# Mutating a nanobody against Polycladomyces alpha-ribazole phosphatase

The target is alpha-ribazole phosphatase from Polycladomyces, and the sequence used may represent just one domain of the protein.

Target sequence: MRLIWVRHGETEGNRQGRYVGHWDDPINERGRQQARMVAERLSRERVSAIYTSDLCRAKETASIIAAHHPLVRLTITPLLRECGFGEWEGRTYDEIAANEEIHLRRWYDDPWCVSPPGGECLQEMEQRISRWLEAVAVCYGSGDTLVAVAHAGPIRLFHAKWVKRNPRALWDFSLPHGGVLAVRRSRDGWEEEPWNPS

Starting nanobody (VHH): QVQLVETGGGLVQPGGSLKLSCAASGSISGIIIMGWYRQAPGKQRELVATMSKNKSSISEDSVKGRFTISRDNAKNTVYLQMNSLKPEDTAVYYCNALVRRYDPKSYWGQGTQVTVSS

Structure prediction before any mutation:
Amino acid sequence: MRLIWVRHGETEGNRQGRYVGHWDDPINERGRQQARMVAERLSRERVSAIYTSDLCRAKETASIIAAHHPLVRLTITPLLRECGFGEWEGRTYDEIAANEEIHLRRWYDDPWCVSPPGGECLQEMEQRISRWLEAVAVCYGSGDTLVAVAHAGPIRLFHAKWVKRNPRALWDFSLPHGGVLAVRRSRDGWEEEPWNPS
Amino acid sequence: QVQLVETGGGLVQPGGSLKLSCAASGSISGIIIMGWYRQAPGKQRELVATMSKNKSSISEDSVKGRFTISRDNAKNTVYLQMNSLKPEDTAVYYCNALVRRYDPKSYWGQGTQVTVSS
Repeated sequence: MRLIWVRHGETEGNRQGRYVGHWDDPINERGRQQARMVAERLSRERVSAIYTSDLCRAKETASIIAAHHPLVRLTITPLLRECGFGEWEGRTYDEIAANEEIHLRRWYDDPWCVSPPGGECLQEMEQRISRWLEAVAVCYGSGDTLVAVAHAGPIRLFHAKWVKRNPRALWDFSLPHGGVLAVRRSRDGWEEEPWNPS
Repeated sequence: QVQLVETGGGLVQPGGSLKLSCAASGSISGIIIMGWYRQAPGKQRELVATMSKNKSSISEDSVKGRFTISRDNAKNTVYLQMNSLKPEDTAVYYCNALVRRYDPKSYWGQGTQVTVSS
């Protein structure tokens, strides 16, 4: 099984450097352009299924992609959501740091165990991503290609947990808006593969 | 893209001192945390000390009281003053910068060797 992760297009909150988790910020015009570009590149793939986070920025990106695959099922799931940022939603680093910098520092040091106030830690996100991976493994096998439209958090978590098998690599990985992480299931895990459709 | 250049490593006797420097260049707006990690032969890279742009610091317990981190925000430079050096401090010391423009992203220097010979 091949899995192509797609990060949703840019939102205005992203452009302003705000924390955008469960805050349902829509993609902006640059985000639509990013979605069109990745959709054109993905039109060359033989896709078995498309999954998306239920947050509107992911859904709109996924709809633009799915327009090139009219016979492919698009499934919406909250399991692919971004990290819930709780009380940090909609604020910038500097706005949060004015009164909560120690909590921010602890979160950056250990996001697996530390959560934003009223938010989600990465251990909680890992559980729901694992449930999604198990569910798709029942339905799809070798020879299938899945597209998953999601957010930086789930994609970084997947990369650190299942590709690198090193939680400390979380911040080393970066994916631009509309960017792609392509992986292939191996006997005992997931391997990153180049993705360069021309 | 952020480039990090470390200086100040070298050979020193036990009990000696070194000062490491790391200057950031390139797309440096958005750097929120800078600091130092180290990797001894055959070991995993570990945190030594980091400092936020607001001068809030974190240090590993084994270096507290001996190592002092400081940061010059105007120069996007972080320093590590290492005193009372021990043979177990021997490692390659890596500069790290955590940038947040849209999302967090770490950048690493190529490292500078610190050797404390007994």

The site on the target includes a helical surface running from Tyr93 to Asp109, a patch around Trp171, the loop from Gly17 to Tyr19, and the basic residues Arg7 and Arg156. Numbering is sequential along each chain and follows no antibody scheme. All structures and binding effects here are computed, and none is measured.

Each mutant is built on and compared with the parent sequence, meaning the best design so far.

## 1. Tyr102 to Thr and Lys105 to Ile

In the binder's CDR3, Tyr102 hydrogen-bonds to target Glu10 and rests against Asn14, Arg15 and His177. Binder Lys105 lies along target Asp172 and Ser174, bonding to the Asp172 backbone. Swap in Thr and Ile, and the nanobody ends up a stronger predicted binder.

Thr102 settles against target Gly17, Arg18 and Tyr19, while Ile105 trades the hydrogen bond for contact with target Phe173. Better packing at either position could explain the gain. Both mutations are carried forward.

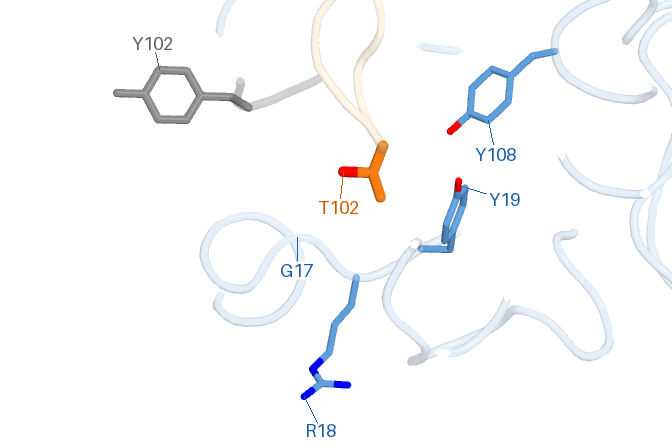
Tyr102 to Thr near target Gly17, Arg18 and Tyr19, with the old binder laid onto the new pose (old side chain gray, new orange, target blue). Here and below, any dashes link polar atoms that lie close in one sampled model; a bond that most other predictions lack is treated as absent in the text.

## 2. Ser56 to Trp and Thr102 to Leu

Ser56 in CDR2 bonds through its backbone to target Arg105, and binder Thr102 sits on the target's Gly17 loop. Once Trp and Leu are introduced, the nanobody is predicted to bind far more loosely.

Trp56 reaches target Glu101 and Ile102, but Leu102 leaves the loop and only grazes target Asn14. Lost loop packing may contribute, although the mutations are not separated. Neither is kept.

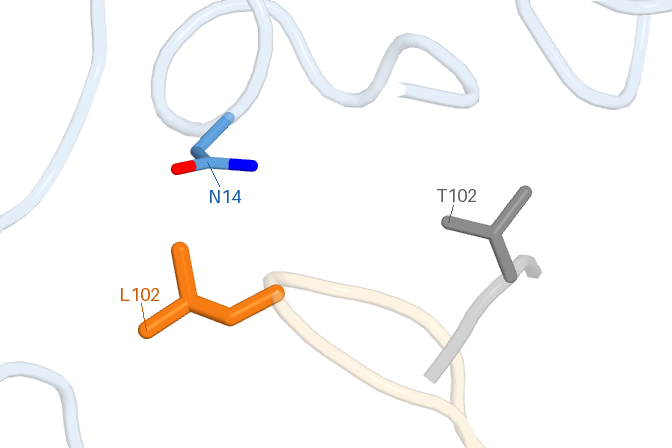
Thr102 to Leu near target Asn14, with the old binder laid onto the new pose.

## 3. Thr50 to Val and Ile105 to Phe

Thr50 in CDR2 hydrogen-bonds to target Arg105, while binder Ile105 covers target Asp172, Phe173 and Ser174. Following these mutations, modelled binding is much weaker.

No reliable pose emerges, so contacts cannot explain the result. Val lacks the hydroxyl of Thr and Phe needs more room than Ile, either of which might matter. The parent sequence stands.

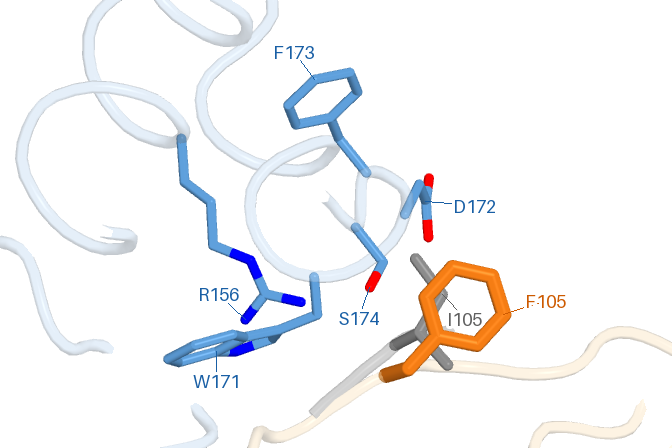
Ile105 to Phe with target Trp171, Asp172, Phe173 and Ser174.

## 4. Thr102 to Phe and Ser106 to Met

Binder Thr102 touches the target's Gly17 loop, and Ser106, also in CDR3, pairs backbone to backbone with target Trp171. With Phe and Met in place, predicted binding stays about level.

Phe102 lies against target Asn14, Arg15 and His177, as the original Tyr did. Met106 preserves the Trp171 contacts. Both changes may be tolerated, or their effects may cancel. Neither is carried forward.

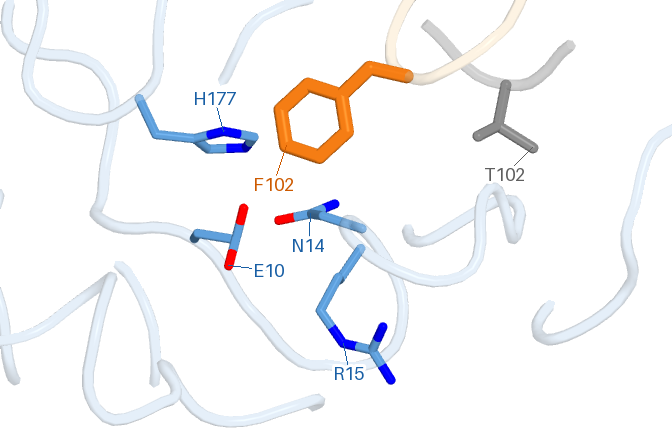
Thr102 to Phe near target Glu10, Asn14, Arg15 and His177, with the old binder laid onto the new pose.

## 5. Arg101 to Ala

Arg101 in CDR3 leans on target Tyr93, forms a salt bridge with Asp94 and bonds through its backbone to Tyr108. Swap in Ala and the nanobody ends up a far stronger binder in the prediction.

Ala101 retains the contacts with target Tyr93 and Tyr108. Binder Lys53 now takes up the salt bridge to target Asp94 and rests on Tyr93. The long Arg probably competed with Lys53 for space and for the same acid. Ala101 joins the parent sequence.

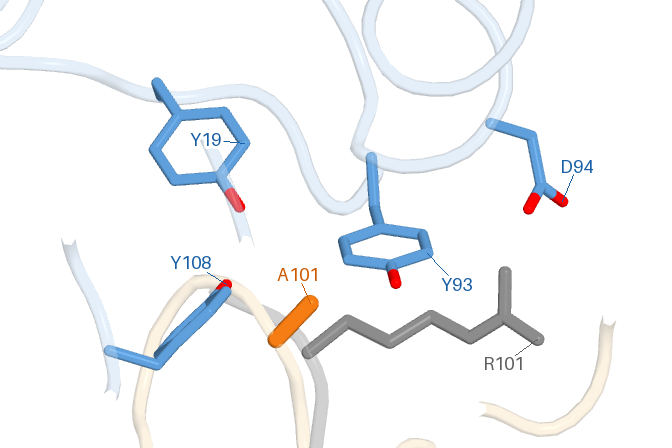
Arg101 to Ala among target Tyr19, Tyr93, Asp94 and Tyr108.

## 6. Lys55 to Gly

Lys55 in CDR2 has no lasting contact with the target. Once Gly replaces it, the nanobody is expected to bind much as before.

Gly55 makes no consistent contact either, which likely explains the indifference. A hydrogen bond appears between binder Gln44 and target Arg168 without evident benefit. Lys55 stays.

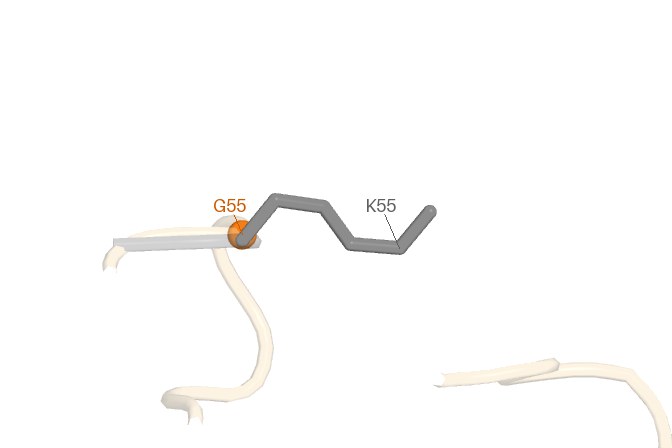
Lys55 to Gly, with no target residue near enough to draw.

## 7. Ile58 to Phe

Ile58 in CDR2 rests against target Arg105. Following the change to Phe, the nanobody is predicted to bind more strongly.

The ring only brushes target Arg105 and Asp109, so the benefit seems indirect. Binder Thr50 switches its hydrogen bond from target Arg105 to Asp109, and binder Asn54 switches from target Glu101 to Tyr93. This suggests that CDR2 settles differently on the helical surface. Phe58 is carried forward.

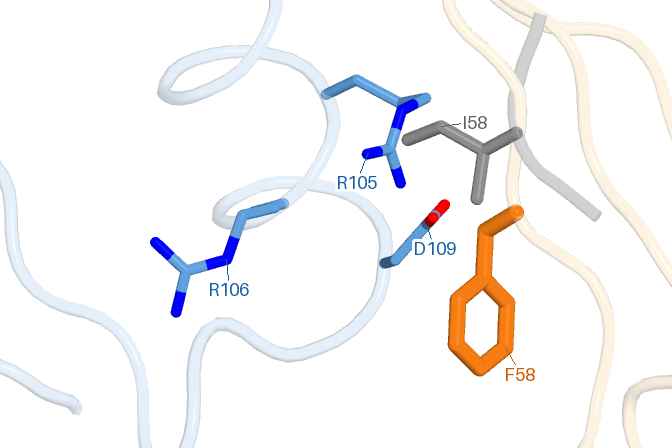
Ile58 to Phe beside target Arg105, Arg106 and Asp109.

## 8. Ala101 to Val

Binder Ala101 touches target Tyr93 and bonds through its backbone to Tyr108. With Val in place, computed binding falls sharply.

Val101 keeps both contacts, but binder Ile32 loses target Tyr108 and binder Lys53 loses target Tyr93. The branched side chain may wedge its neighbours away. Together with the Arg result, this points to a space best suited to a small residue. Ala101 stays.

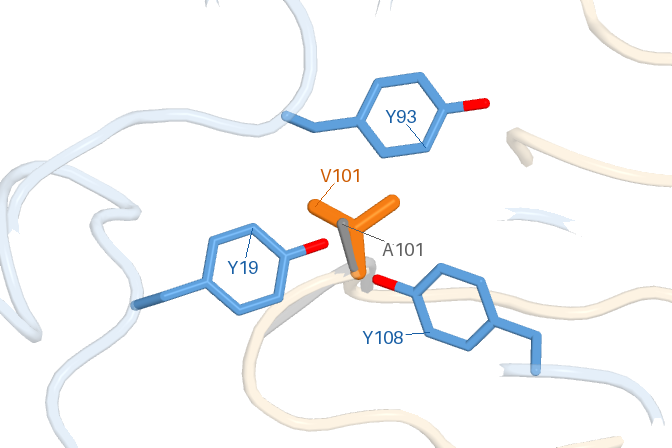
Ala101 to Val among target Tyr19, Tyr93 and Tyr108.

## 9. Asp103 to Trp

Asp103 in CDR3 forms salt bridges with target Arg7 and Arg156. Swap in Trp and the nanobody ends up a far weaker predicted binder.

Trp103 hydrogen-bonds to target Glu82 and fills a pocket lined by Cys83, Phe85, Trp107 and Ala152, among others. This broad packing apparently cannot replace a negative charge beside the arginines. Asp103 is retained.

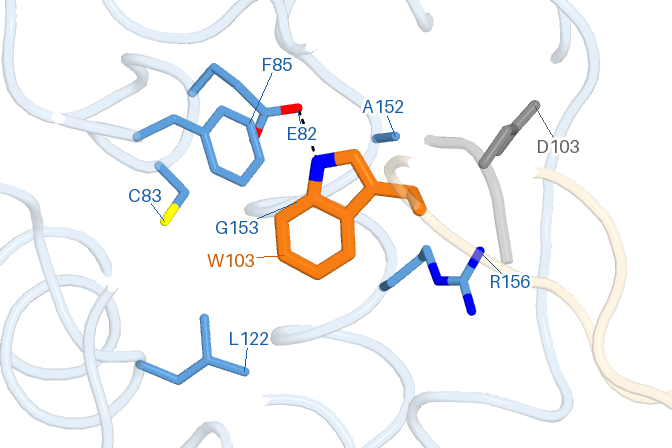
Asp103 to Trp among target Glu82, Cys83, Phe85, Ala152 and Arg156.

## 10. Ile33 to Glu and Thr102 to Tyr

Ile33 in CDR1 lies against target Arg105 and Tyr108, while binder Thr102 contacts target Gly17, Arg18 and Tyr19. Once both mutations are made, the modelled nanobody binds far more loosely.

Glu33 forms a salt bridge with target Arg105, but loses Tyr108 and approaches the negative Asp109. Tyr102 touches only target Gly17. Charge repulsion and poorer packing could both contribute, and the parent sequence is unchanged.

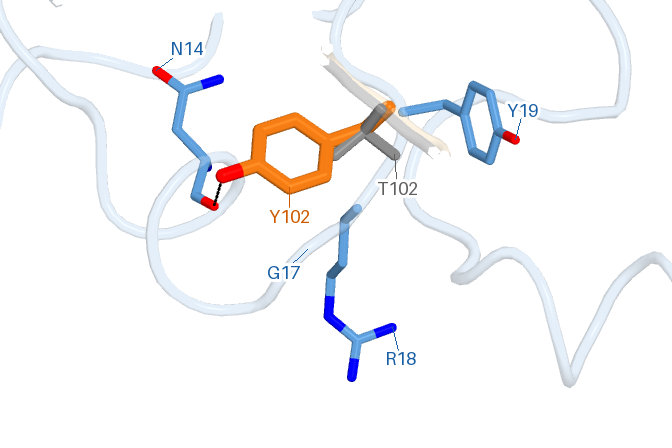
Thr102 to Tyr beside target Asn14, Gly17, Arg18 and Tyr19.

## 11. Ser56 to Leu and Ser57 to Ile

In CDR2, Ser56 now hydrogen-bonds to target Glu101 and Arg105, while binder Ser57 just skims that arginine. Following these mutations, the nanobody is expected to bind about as strongly as before.

Leu56 nestles against target Glu101 and Ile102, and binder Ile57 makes no stable contact. Binder Thr50 and Asn54 return to their earlier partners. New packing may offset the lost serine bonds. Neither mutation is kept.

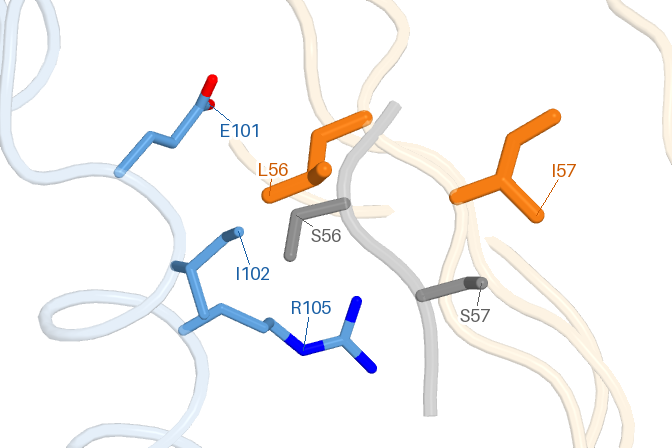
Ser56 to Leu and Ser57 to Ile near target Glu101, Ile102 and Arg105.

## 12. Ile32 to Tyr

Ile32 in CDR1 contacts both Tyr93 and Tyr108 of the target. With Tyr in its place, predicted binding drops steeply.

Tyr32 reaches only target Tyr93, which loses its contact with binder Lys53. The larger, flat ring probably fits this aromatic cluster less well than a compact aliphatic group. Ile32 stays.

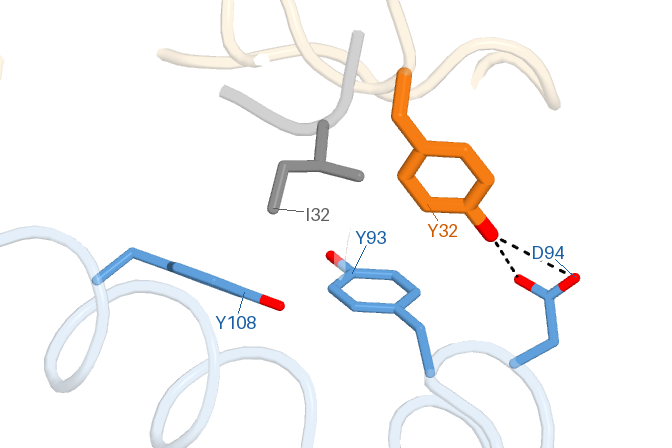
Ile32 to Tyr beside target Tyr93, Asp94 and Tyr108.

## 13. Ile33 to Glu

Binder Ile33, which rests on target Arg105 and Tyr108, now changes alone. Swap in Glu and the nanobody ends up a weaker binder by computation.

Glu33 again pairs with target Arg105 close to Asp109, and repulsion plus lost Tyr108 packing likely outweigh the salt bridge. The loss is smaller than in mutant 10, suggesting that Tyr102 added a cost there. Size alone may not explain that cost, since mutant 4 accommodates Phe102. Ile33 is retained.

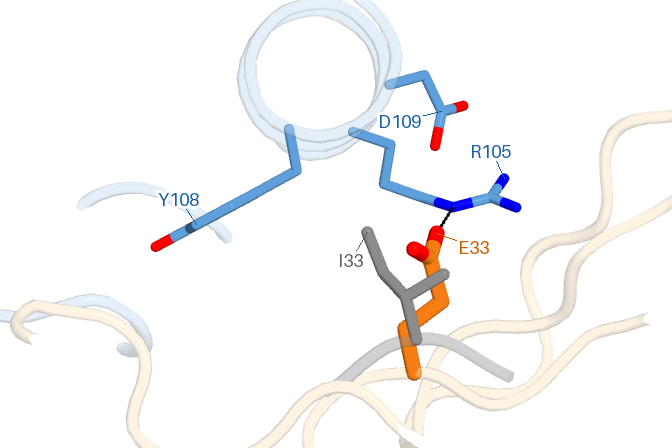
Ile33 to Glu beside target Arg105, Tyr108 and Asp109.

## 14. Ser106 to Leu

Binder Ser106 lies against target Trp171, and their backbones are hydrogen-bonded. Once Leu is introduced, the nanobody is predicted to bind more loosely.

Leu106 preserves both interactions, as Met did. Binder Thr50 and Asn54 lose their bonds to target Asp109 and Tyr93, but mutant 11 gives these up too, so the contacts offer no clear explanation. Ser106 stays.

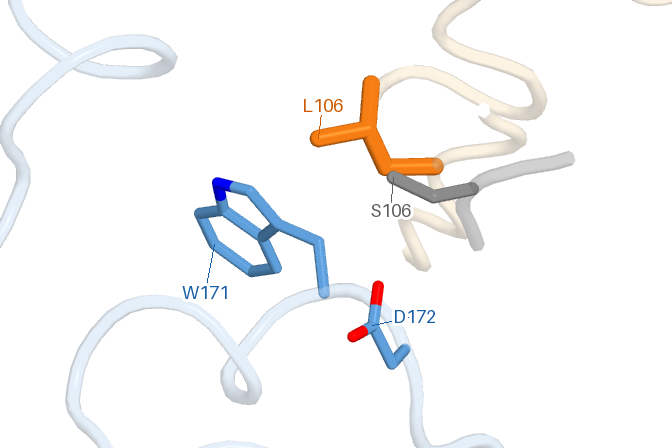
Ser106 to Leu beside target Trp171 and Asp172.

## 15. Thr102 to Leu and Pro104 to Glu

Binder Thr102 sits on the target's Gly17 loop. Pro104 in CDR3 tucks against target Tyr108 and Trp171 and bonds through its backbone to Arg156. Following these mutations, predicted binding is far weaker.

The mutant has no dependable pose to interpret. Replacing a rigid, nonpolar ring with a charge among aromatic residues could be costly, but Leu102 may also contribute. Neither mutation is kept.

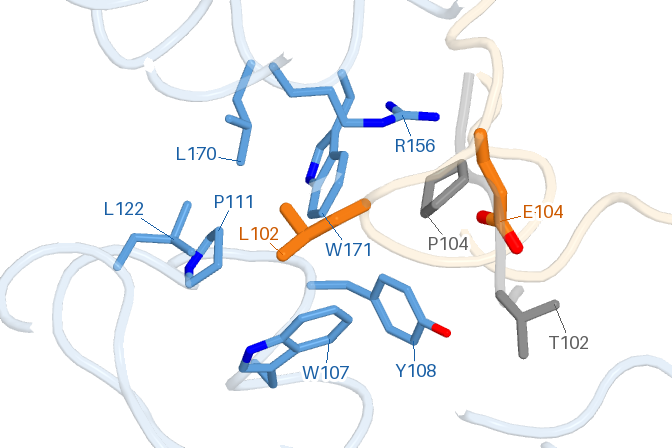
Thr102 to Leu and Pro104 to Glu, laid onto the earlier design's pose, with target Trp107, Tyr108, Arg156 and Trp171.

## The best design

Mutant 7 is the best overall, carrying Ile58 to Phe, Arg101 to Ala, Tyr102 to Thr and Lys105 to Ile. It is predicted to bind far more strongly than the starting nanobody, and its interface is modelled with confidence.

Final sequence: QVQLVETGGGLVQPGGSLKLSCAASGSISGIIIMGWYRQAPGKQRELVATMSKNKSSFSEDSVKGRFTISRDNAKNTVYLQMNSLKPEDTAVYYCNALVRATDPISYWGQGTQVTVSS

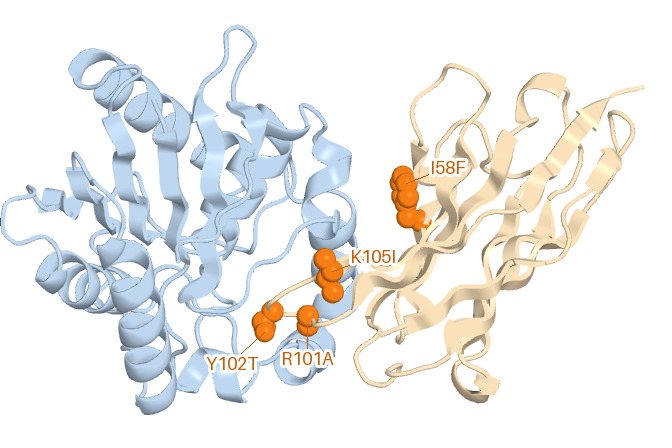
The final complex, with the target pale blue, the binder pale orange and side chains that differ from the start as orange spheres.

## What this target wants from a binder

In CDR3, the predictions favor a small Ala101 against target Tyr93, apparently leaving binder Lys53 room to reach target Asp94. They also favor an acidic Asp103 facing target Arg7 and Arg156. Binder Thr102 and Ile105 are favored as a pair, contacting the target's Gly17 loop and Phe173 patch. Binder Pro104 and Ser106 supply backbone bonds and packing around target Trp171, though Pro104 is never changed alone.

In CDR1, the predictions favor aliphatic Ile32 and Ile33 against target Tyr108. In CDR2, they favor aromatic Phe58, which seems to act through its polar neighbours, while positions 55 to 57 tolerate some change.

The binder changes to avoid, by these predictions, are added bulk at 101, Tyr at 32, an acid at 33, Leu at 106 and Trp in place of the charge at 103. Both mutants with Leu102 also fare poorly, though each carries another mutation.